# Changing a helical minibinder against a staphylococcal DUF1542 domain

The chemical problem at this site is that greasy and charged groups sit side by side. The target, a DUF1542 domain-containing protein from Staphylococcus, presents helices in which leucines and isoleucines lie among lysines and glutamates. A binder has to cover the hydrocarbon without stranding charges away from water.

Target sequence: EIDRNPNLTDKEKQALKDRINQILQQGHNGINNAMTKEEIEQAKAQLGQALQDIKDLVKAKEDAKNAIKA

Starting binder, 84 residues: SSSSDDDEKIEKIIDKINKGLDTLEDDRDEVLDLMEKIASGSSSGSGSSSDDDLTKKLRKAKEKAEKDSDKIAKLFEKLKKAIS

The predicted pose of the binder on its target:
């Protein structure tokens, strides 16, 4: 009855939003502060990896939904 | 009736963020190129005031990078909204 959040708790949703804000802040700082083209490329790669983690979480959530609703 | 497309929407937003990062990388590459040219030219050997042109180009390149960075920030806002 209380379980209206089958995917994520409120705490997990807040933690995910905080992580997204950190990714944005760190990405902007890394790219804007980079002094070499190699540092820019590394900052972009780190952002891409963090975004892949978000994508994996969303995909796991979708797979669970599809298994239930079929 | 697009409720089953939520995961595609998130993946598309992430794809747009990755494309925006590629553009921002190009913007920052130009900023670094211009900074290097200015640093090299200040050692002497330049007989004209071409440094004003490079300084204006640097300012424009920085402004373009800021605009592209702002686009990425808006995409992150959309991503947070799509997750909730």
């Amino acid at each position: 009855e209380i379980d209206r959040n089958p995917n994520l708790t409120d705490k997990e949703k807040q933690a995910l939003k905080d992580r997204i804000n950190q990714i944005l802040q760190q990405g902007h700082n890394g790219i804007n502060n980079a002094m070499t083209k190699e540092e820019i490329e590394q900052a972009k790669a780190q952002l891409g990896q963090a975004l892949q983690d978000i994508k994996d979480l969303v995909k796991a959530k979708e797979d669970a939904k599809n298994a239930i609703k079929a | 009736s697009s409720s089953s497309d939520d995961d595609e929407k998130i993946e598309k937003i992430i794809d747009k963020i990755n494309k925006g990062l590629d553009t921002l990388e190009d913007d920052r590459d130009e900023v670094l190129d211009l900074m290097e040219k200015i640093a090299s030219g200040s050692s002497s050997g330049s007989g004209s005031s071409s440094d004003d042109d490079l300084t204006k180009k640097l300012r424009k390149a920085k402004e373009k990078a800021e605009k592209d960075s702002d686009k990425i920030a808006k995409l992150f806002e959309k991503l947070k909204k799509a997750i909730s």

All structures and outcomes here were computed, and none was confirmed by experiment. Each mutant was made from the best design so far, the incumbent, and compared with it. Changed positions always belong to the binder.

## I17L and R28Y

Benchmarked against the starting design, the mutant with I to L at position 17 and R to Y at position 28 ranked far lower for predicted binding. In the first helix, I17 had rested on target L51, while R28 had hydrogen-bonded to the backbone of target I31, N32 and A34. Tyrosine probably could not reproduce that network, but the mutant had no reliable placement to inspect.

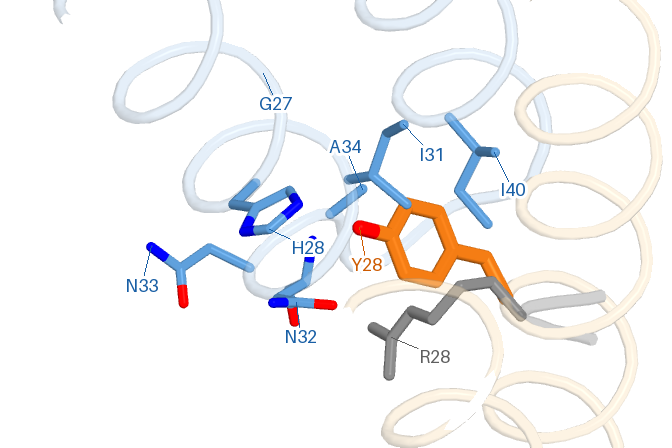
R to Y at position 28, overlaid on the earlier pose near target I31, N32 and A34, with the old side chain gray, the new one orange and target residues blue. The close-ups each come from a single predicted structure, whose polar contacts are dashed; a bond that most other predictions lack is treated as absent in the text.

## S3Y, D7T and S84D

Under S to Y at position 3, D to T at position 7 and S to D at position 84, predicted binding was better. D7 had sat near the like charge of target E62, whereas T7 hydrogen-bonded to it. At the C-terminus, D84 turned a glancing contact with target K17 into a salt bridge, and its backbone hydrogen-bonded to target K13. Y3 only brushed the target, and binder E11 lost its salt bridge to target K55. Improved charge matching at both ends was a plausible explanation. All three changes entered the incumbent.

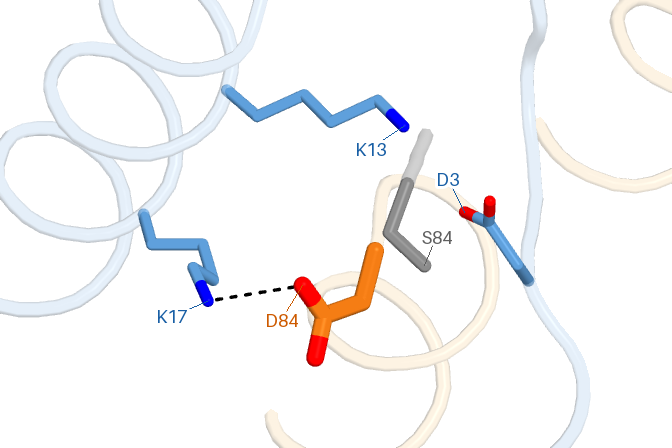
S to D at position 84, beside target K13 and K17.

## E11K, A82E and D84N

The combined effect of E to K at position 11, A to E at position 82 and D to N at position 84 was computed to be very unfavorable for binding. No trustworthy pose emerged. E11 had lain against target K55, so a lysine there may have been repelled, and N84 lacked the charge that had paired with target K17. A82 had made no lasting contact.

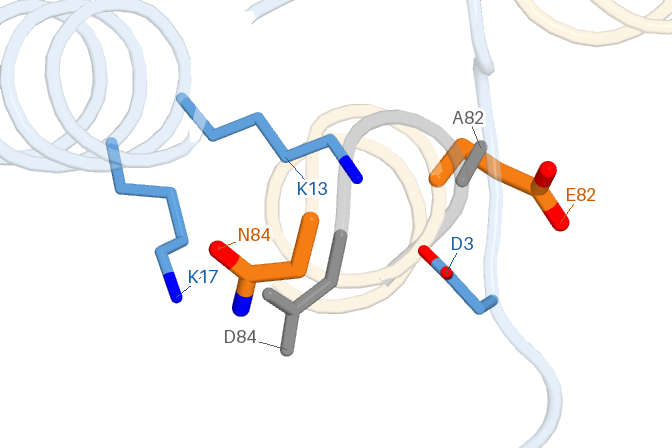
D to N at position 84 and A to E at position 82, overlaid on the earlier pose with target K13 and K17.

## L21G and E25L

With L to G at position 21 and E to L at position 25, the modelled bond with the target was much weaker than the incumbent's, and the placement was uncertain. L21 had covered target L47, while E25 had leaned on target I40 and formed a salt bridge with target K44. Leucine cannot pair with a charge, and glycine tends to destabilize a helix, so either could have contributed.

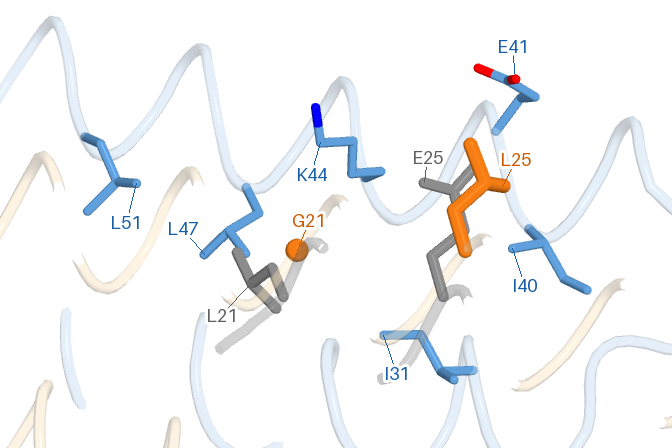
E to L at position 25 and L to G at position 21, with target I40, K44 and L47.

## K81E and D84F

The mutant carrying K to E at position 81 and D to F at position 84 was expected to bind less avidly than the incumbent. Neither residue at 81 engaged the target steadily. F84 spread over target K13, L16, K17 and I20, but gave up the salt bridge and backbone hydrogen bond, and binder F76 lost contact with target I20. Extra hydrophobic contact apparently did not repay those losses.

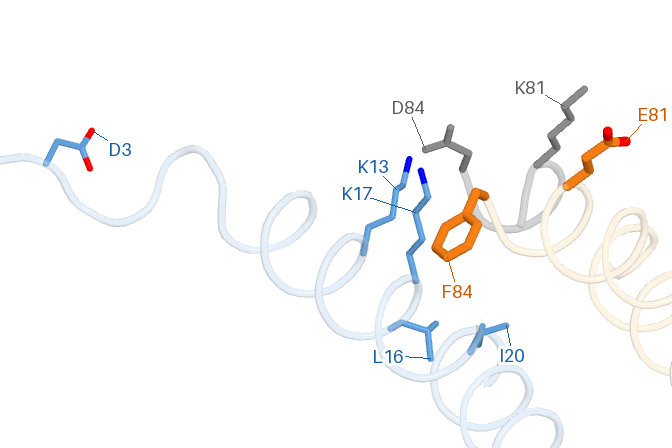
D to F at position 84 and K to E at position 81, with target K13, L16, K17 and I20.

## D29N and L32V

After D to N at position 29 and L to V at position 32, the binder was predicted to bind tighter. N29 lay against target K37 just as D29 had. L32 had touched target M35, T36, K37 and I40, while the smaller valine kept only T36. Farther back along the helix, binder D15 gained a salt bridge to target K55. The helix may have settled differently, since the local contacts did not explain the gain. Both changes were carried forward.

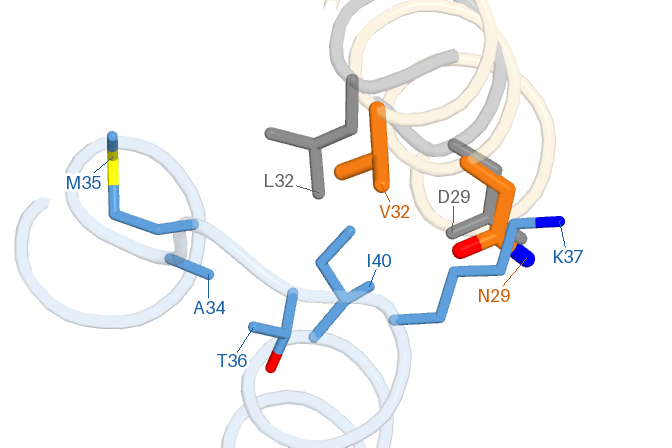
L to V at position 32 and D to N at position 29, near target M35, T36 and K37.

## N18Q and I83V

Set against the incumbent, N to Q at position 18 with I to V at position 83 ranked about equally for predicted binding. N18 had only grazed target G48 and L51, while the longer glutamine hydrogen-bonded to the G48 backbone. Late in the second helix, V83 kept target L16 but exchanged K13 for I20. Small gains and losses may have cancelled, and the incumbent stayed.

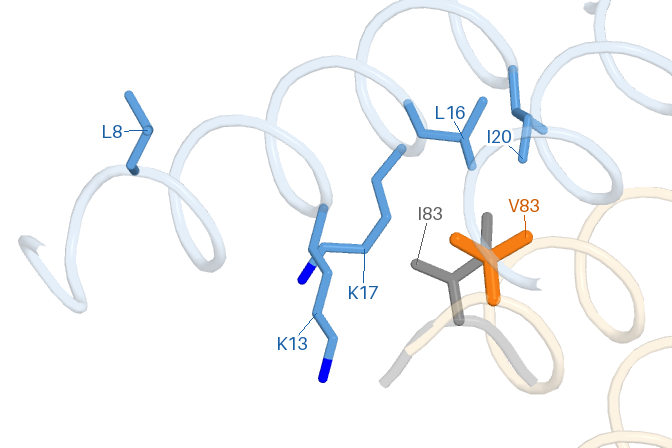
I to V at position 83, among target K13, L16 and I20.

## D22F and V32Y

Under D to F at position 22 and V to Y at position 32, modelled binding was worse. F22 still touched target K44, but could not form the aspartate's salt bridge. Y32 lay against target K37, where valine had met T36. The lost charge pair was a reasonable suspect, though bulk at 32 could also have mattered.

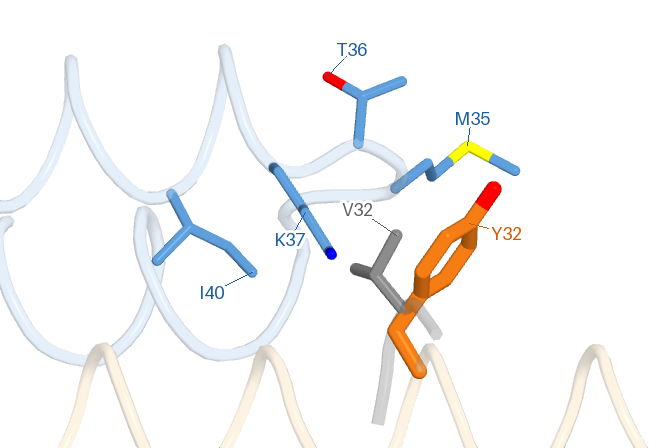
V to Y at position 32, beside target T36 and K37.

## N29A and F76Y

The predicted effect of N to A at position 29 with F to Y at position 76 was unfavorable for binding. A29 retained contact with target K37. On the second helix, F76 had nestled among target I20, I23, L24 and L51, but tyrosine kept only L24. A hydroxyl is costly to bury without a partner, which may have pushed the ring out of this greasy patch.

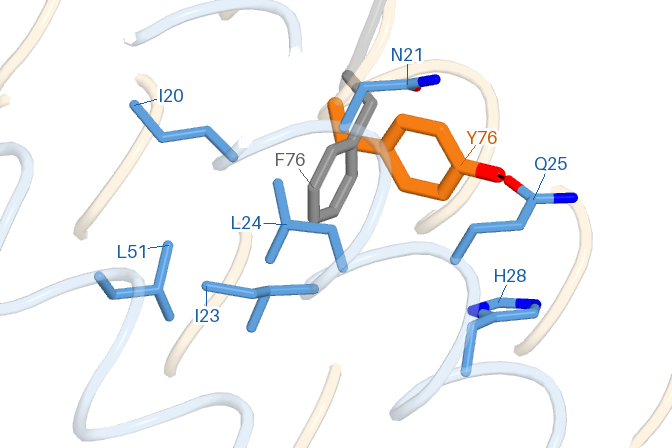
F to Y at position 76, with target I20, I23, L24 and L51.

## E25N and I83R

In the mutant with E to N at position 25 and I to R at position 83, the computed bond was far weaker than the incumbent's. No dependable pose was found. The short, neutral asparagine could not replace the salt bridge from E25 to target K44. Arginine brought positive charge to where I83 had met target K13 and L16, plausibly a poor match for both.

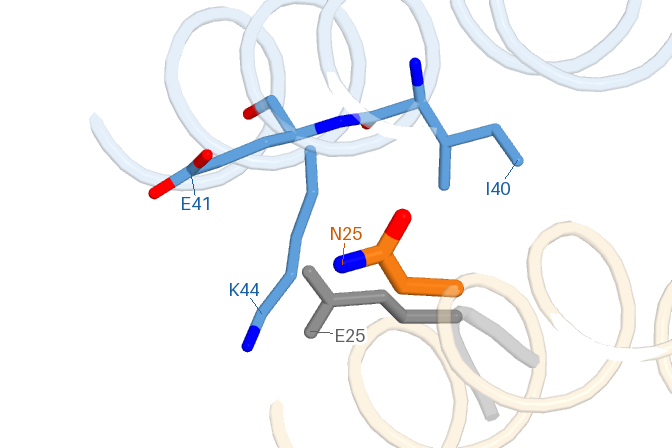
E to N at position 25, overlaid on the earlier pose near target I40, E41 and K44.

## E11W and N18G

The mutant with E to W at position 11 and N to G at position 18 was expected to bind much as the incumbent did. W11 kept the contact with target K55, hydrogen-bonded to its backbone and reached target K59. G18 lost the asparagine's faint contacts. Position 11 seemed to have room for a large neutral ring, but the pair was not kept.

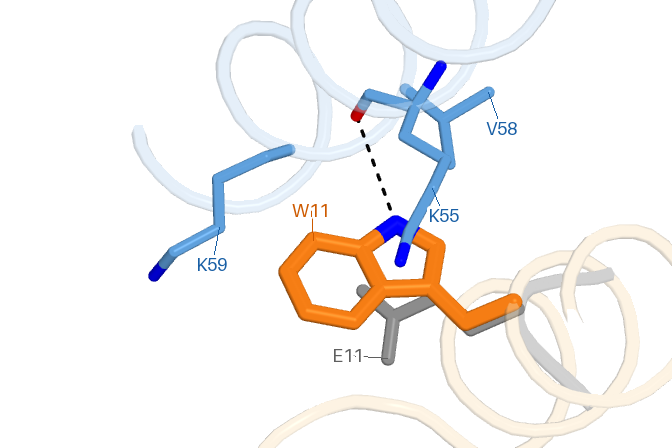
E to W at position 11, beside target K55 and K59.

## N29D, A73P and I83L

After N to D at position 29, A to P at position 73 and I to L at position 83, the binder was predicted to bind about as before. D29 stayed on target K37, and L83 held target L16 while trading K13 for K17. P73 added target H28 to the alanine's contact with L24, perhaps offsetting the strain proline usually puts on a helix. The incumbent remained.

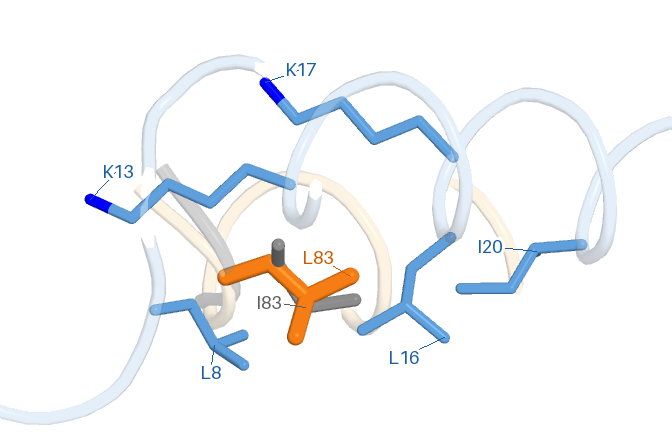
I to L at position 83, near target K13, L16 and K17.

## I14T, R28H and D84A

Compared with the incumbent, I to T at position 14, R to H at position 28 and D to A at position 84 ranked far lower for predicted binding, with no convincing pose. Threonine put a polar group where I14 had met target I54 and K55. Histidine lacked the reach of R28 toward the target backbone at I31 and A34, and alanine could not pair with target K17. The blame could not be divided.

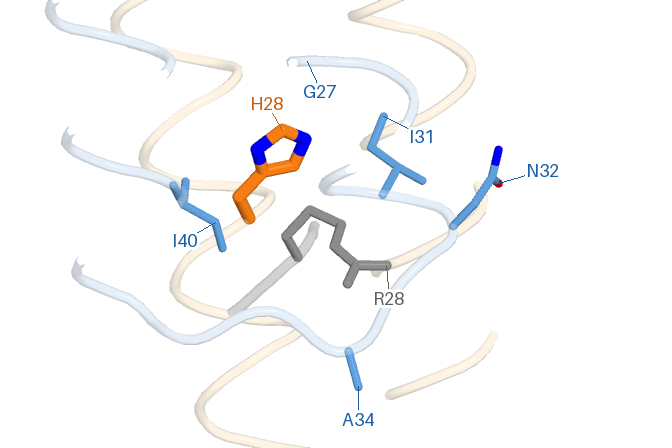
R to H at position 28, with target I31, N32, A34 and I40.

## N18D and E25R

Under N to D at position 18 and E to R at position 25, predicted binding was essentially unaffected, so neither was kept. D18 stayed marginal near target G48 and L51. R25 still lay on target I40 and K44, but its salt bridge went to target E41, at the price of a like charge near K44. With both charges on offer, this spot could apparently accommodate either sign.

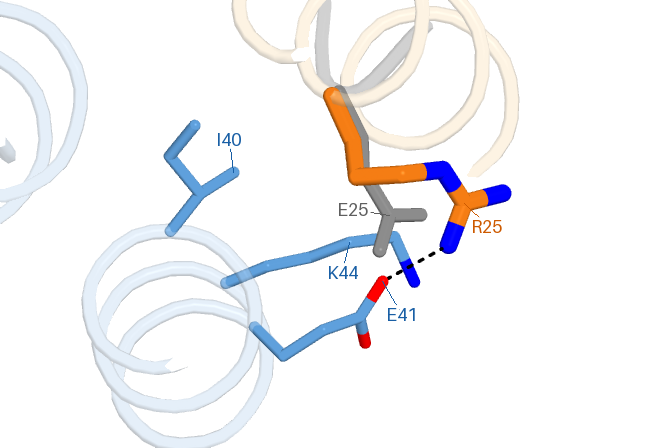
E to R at position 25, beside target I40, E41 and K44.

## E11V and N18Q

The computed effect of E to V at position 11 with N to Q at position 18 was favorable for binding. V11 lay against target K59 as well as K55, probably using the hydrocarbon stems of the lysines. Q18 hydrogen-bonded to the backbone of target G48 and rested on L51. Binder Y3 also gained contact with target K59 and a hydrogen bond to target D63. Q18 had appeared earlier in a neutral pair, which hinted at a role for V11 without isolating it. Both joined the incumbent.

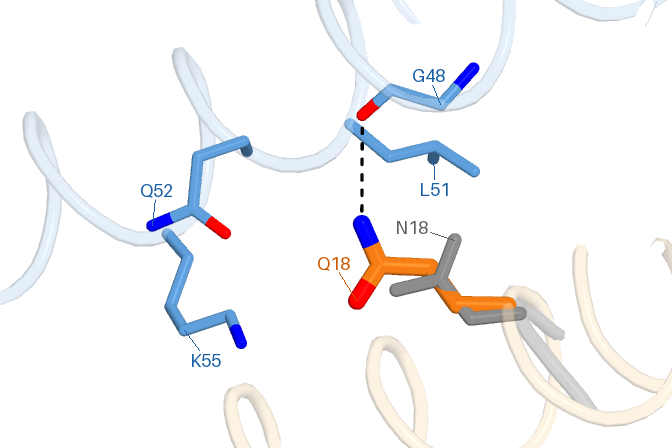
N to Q at position 18, near target G48 and L51.

## Y3F and E25M

With Y to F at position 3 and E to M at position 25, the modelled bond was weaker than the incumbent's. Lacking the hydroxyl, F3 lost the hydrogen bond to target D63 and moved toward target P6 and N7, while binder S4 lost a hydrogen bond to target E62. M25 kept contact with target I40 and K44, but without a salt bridge. Both changes removed polar partners, which probably explained the drop.

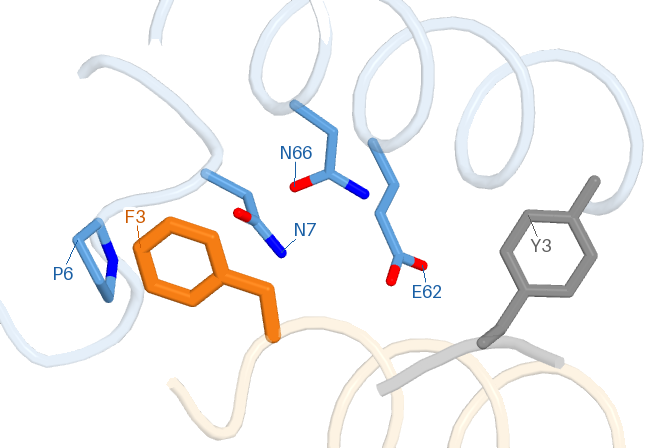
Y to F at position 3, with the old binder overlaid on the new pose near target P6, N7 and E62.

## T7V and L21S

The mutant with T to V at position 7 and L to S at position 21 was expected to bind about as avidly as the incumbent, and was not adopted. V7 stayed on target V58 and touched E62 without the threonine's hydrogen bond. S21 only skimmed target L47, which leucine had covered. Neither lost interaction seemed essential.

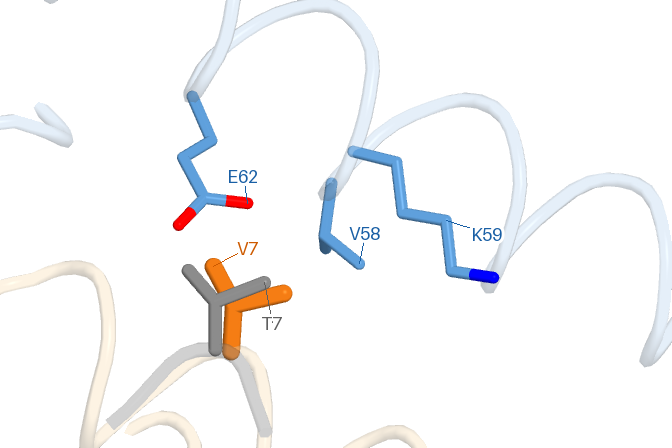
T to V at position 7, beside target V58 and E62.

## V11R and V32S

After V to R at position 11 and V to S at position 32, the binder was predicted to bind far more loosely. R11 formed a salt bridge with target E62 but left K55 and K59, and binder Y3 lost its hold on target K59, E62 and D63. S32 replaced the valine's light contacts with a hydrogen bond to the backbone of target M35. The new polar bonds apparently could not make up for the disruption near the binder's N-terminus.

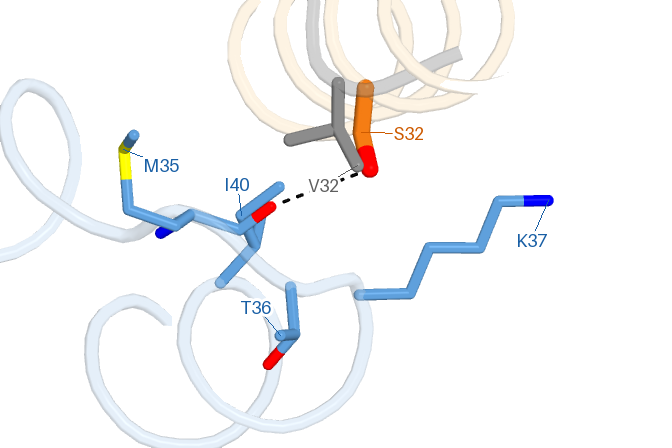
V to S at position 32, near target M35, T36 and K37.

## R28Q, A73E and E77Y

Benchmarked against the incumbent, R to Q at position 28, A to E at position 73 and E to Y at position 77 ranked about equally for predicted binding. Q28 kept contact with target I31 and I40, and exchanged the arginine's backbone hydrogen bonds for a bond to target N32. E73 reached target L24 and H28, where alanine no longer made steady contact, and position 77 stayed unengaged. A flexible polar residue seemed able to stand in at 28, though E73 may have compensated. The incumbent stayed.

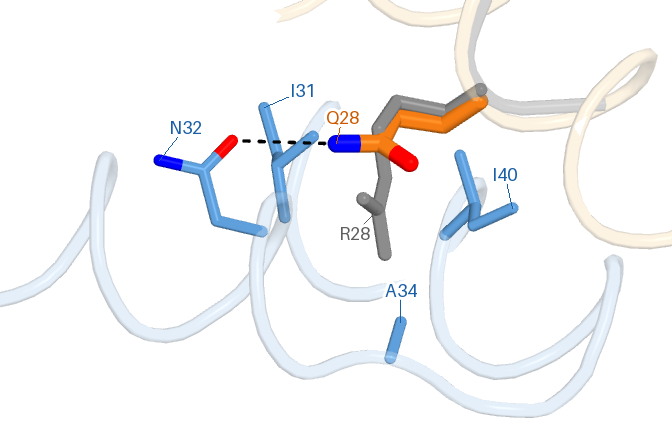
R to Q at position 28, with target I31, N32, A34 and I40.

## The resulting design

The best design overall was the mutant that added V11 and Q18 to the previously retained Y3, T7, N29, V32 and D84. It ranked far above the start for predicted binding, with a confidently modelled interface.

Final sequence: SSYSDDTEKIVKIIDKIQKGLDTLEDDRNEVVDLMEKIASGSSSGSGSSSDDDLTKKLRKAKEKAEKDSDKIAKLFEKLKKAID

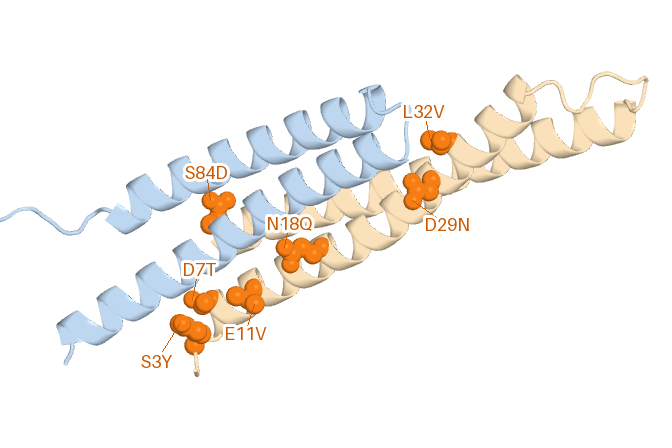
The whole final complex, with the target pale blue, the binder pale orange and side chains that differ from the start as orange spheres.

## What this target wants from a binder

Because changes always came in groups, these preferences are inferences. The predictions favored a hydrophobic core, with binder I10, I14 and I17 along target V58, I54 and L51, and binder F76 in the patch around target I20, I23 and L24. Binder position 83, beside target L16, tolerated isoleucine, valine or leucine.

Around that core, they favored acids facing lysines: binder D22 with target K44 and binder D84 with target K17, alongside the unchanged D15 and D33 facing target K55 and K37. Position 25 did best with a long charged side chain, and 28 with arginine or glutamine. Toward the N-terminus, the favored design had tyrosine at 3, a small neutral residue at 7, valine at 11 and glutamine at 18.

The predictions argued against positive charge at 11 or 83, rings at 28, a hydroxyl on the ring at 76, and loss of charge at 22, 25 or 84. Position 32 fared best with compact valine, although its contacts did not show why.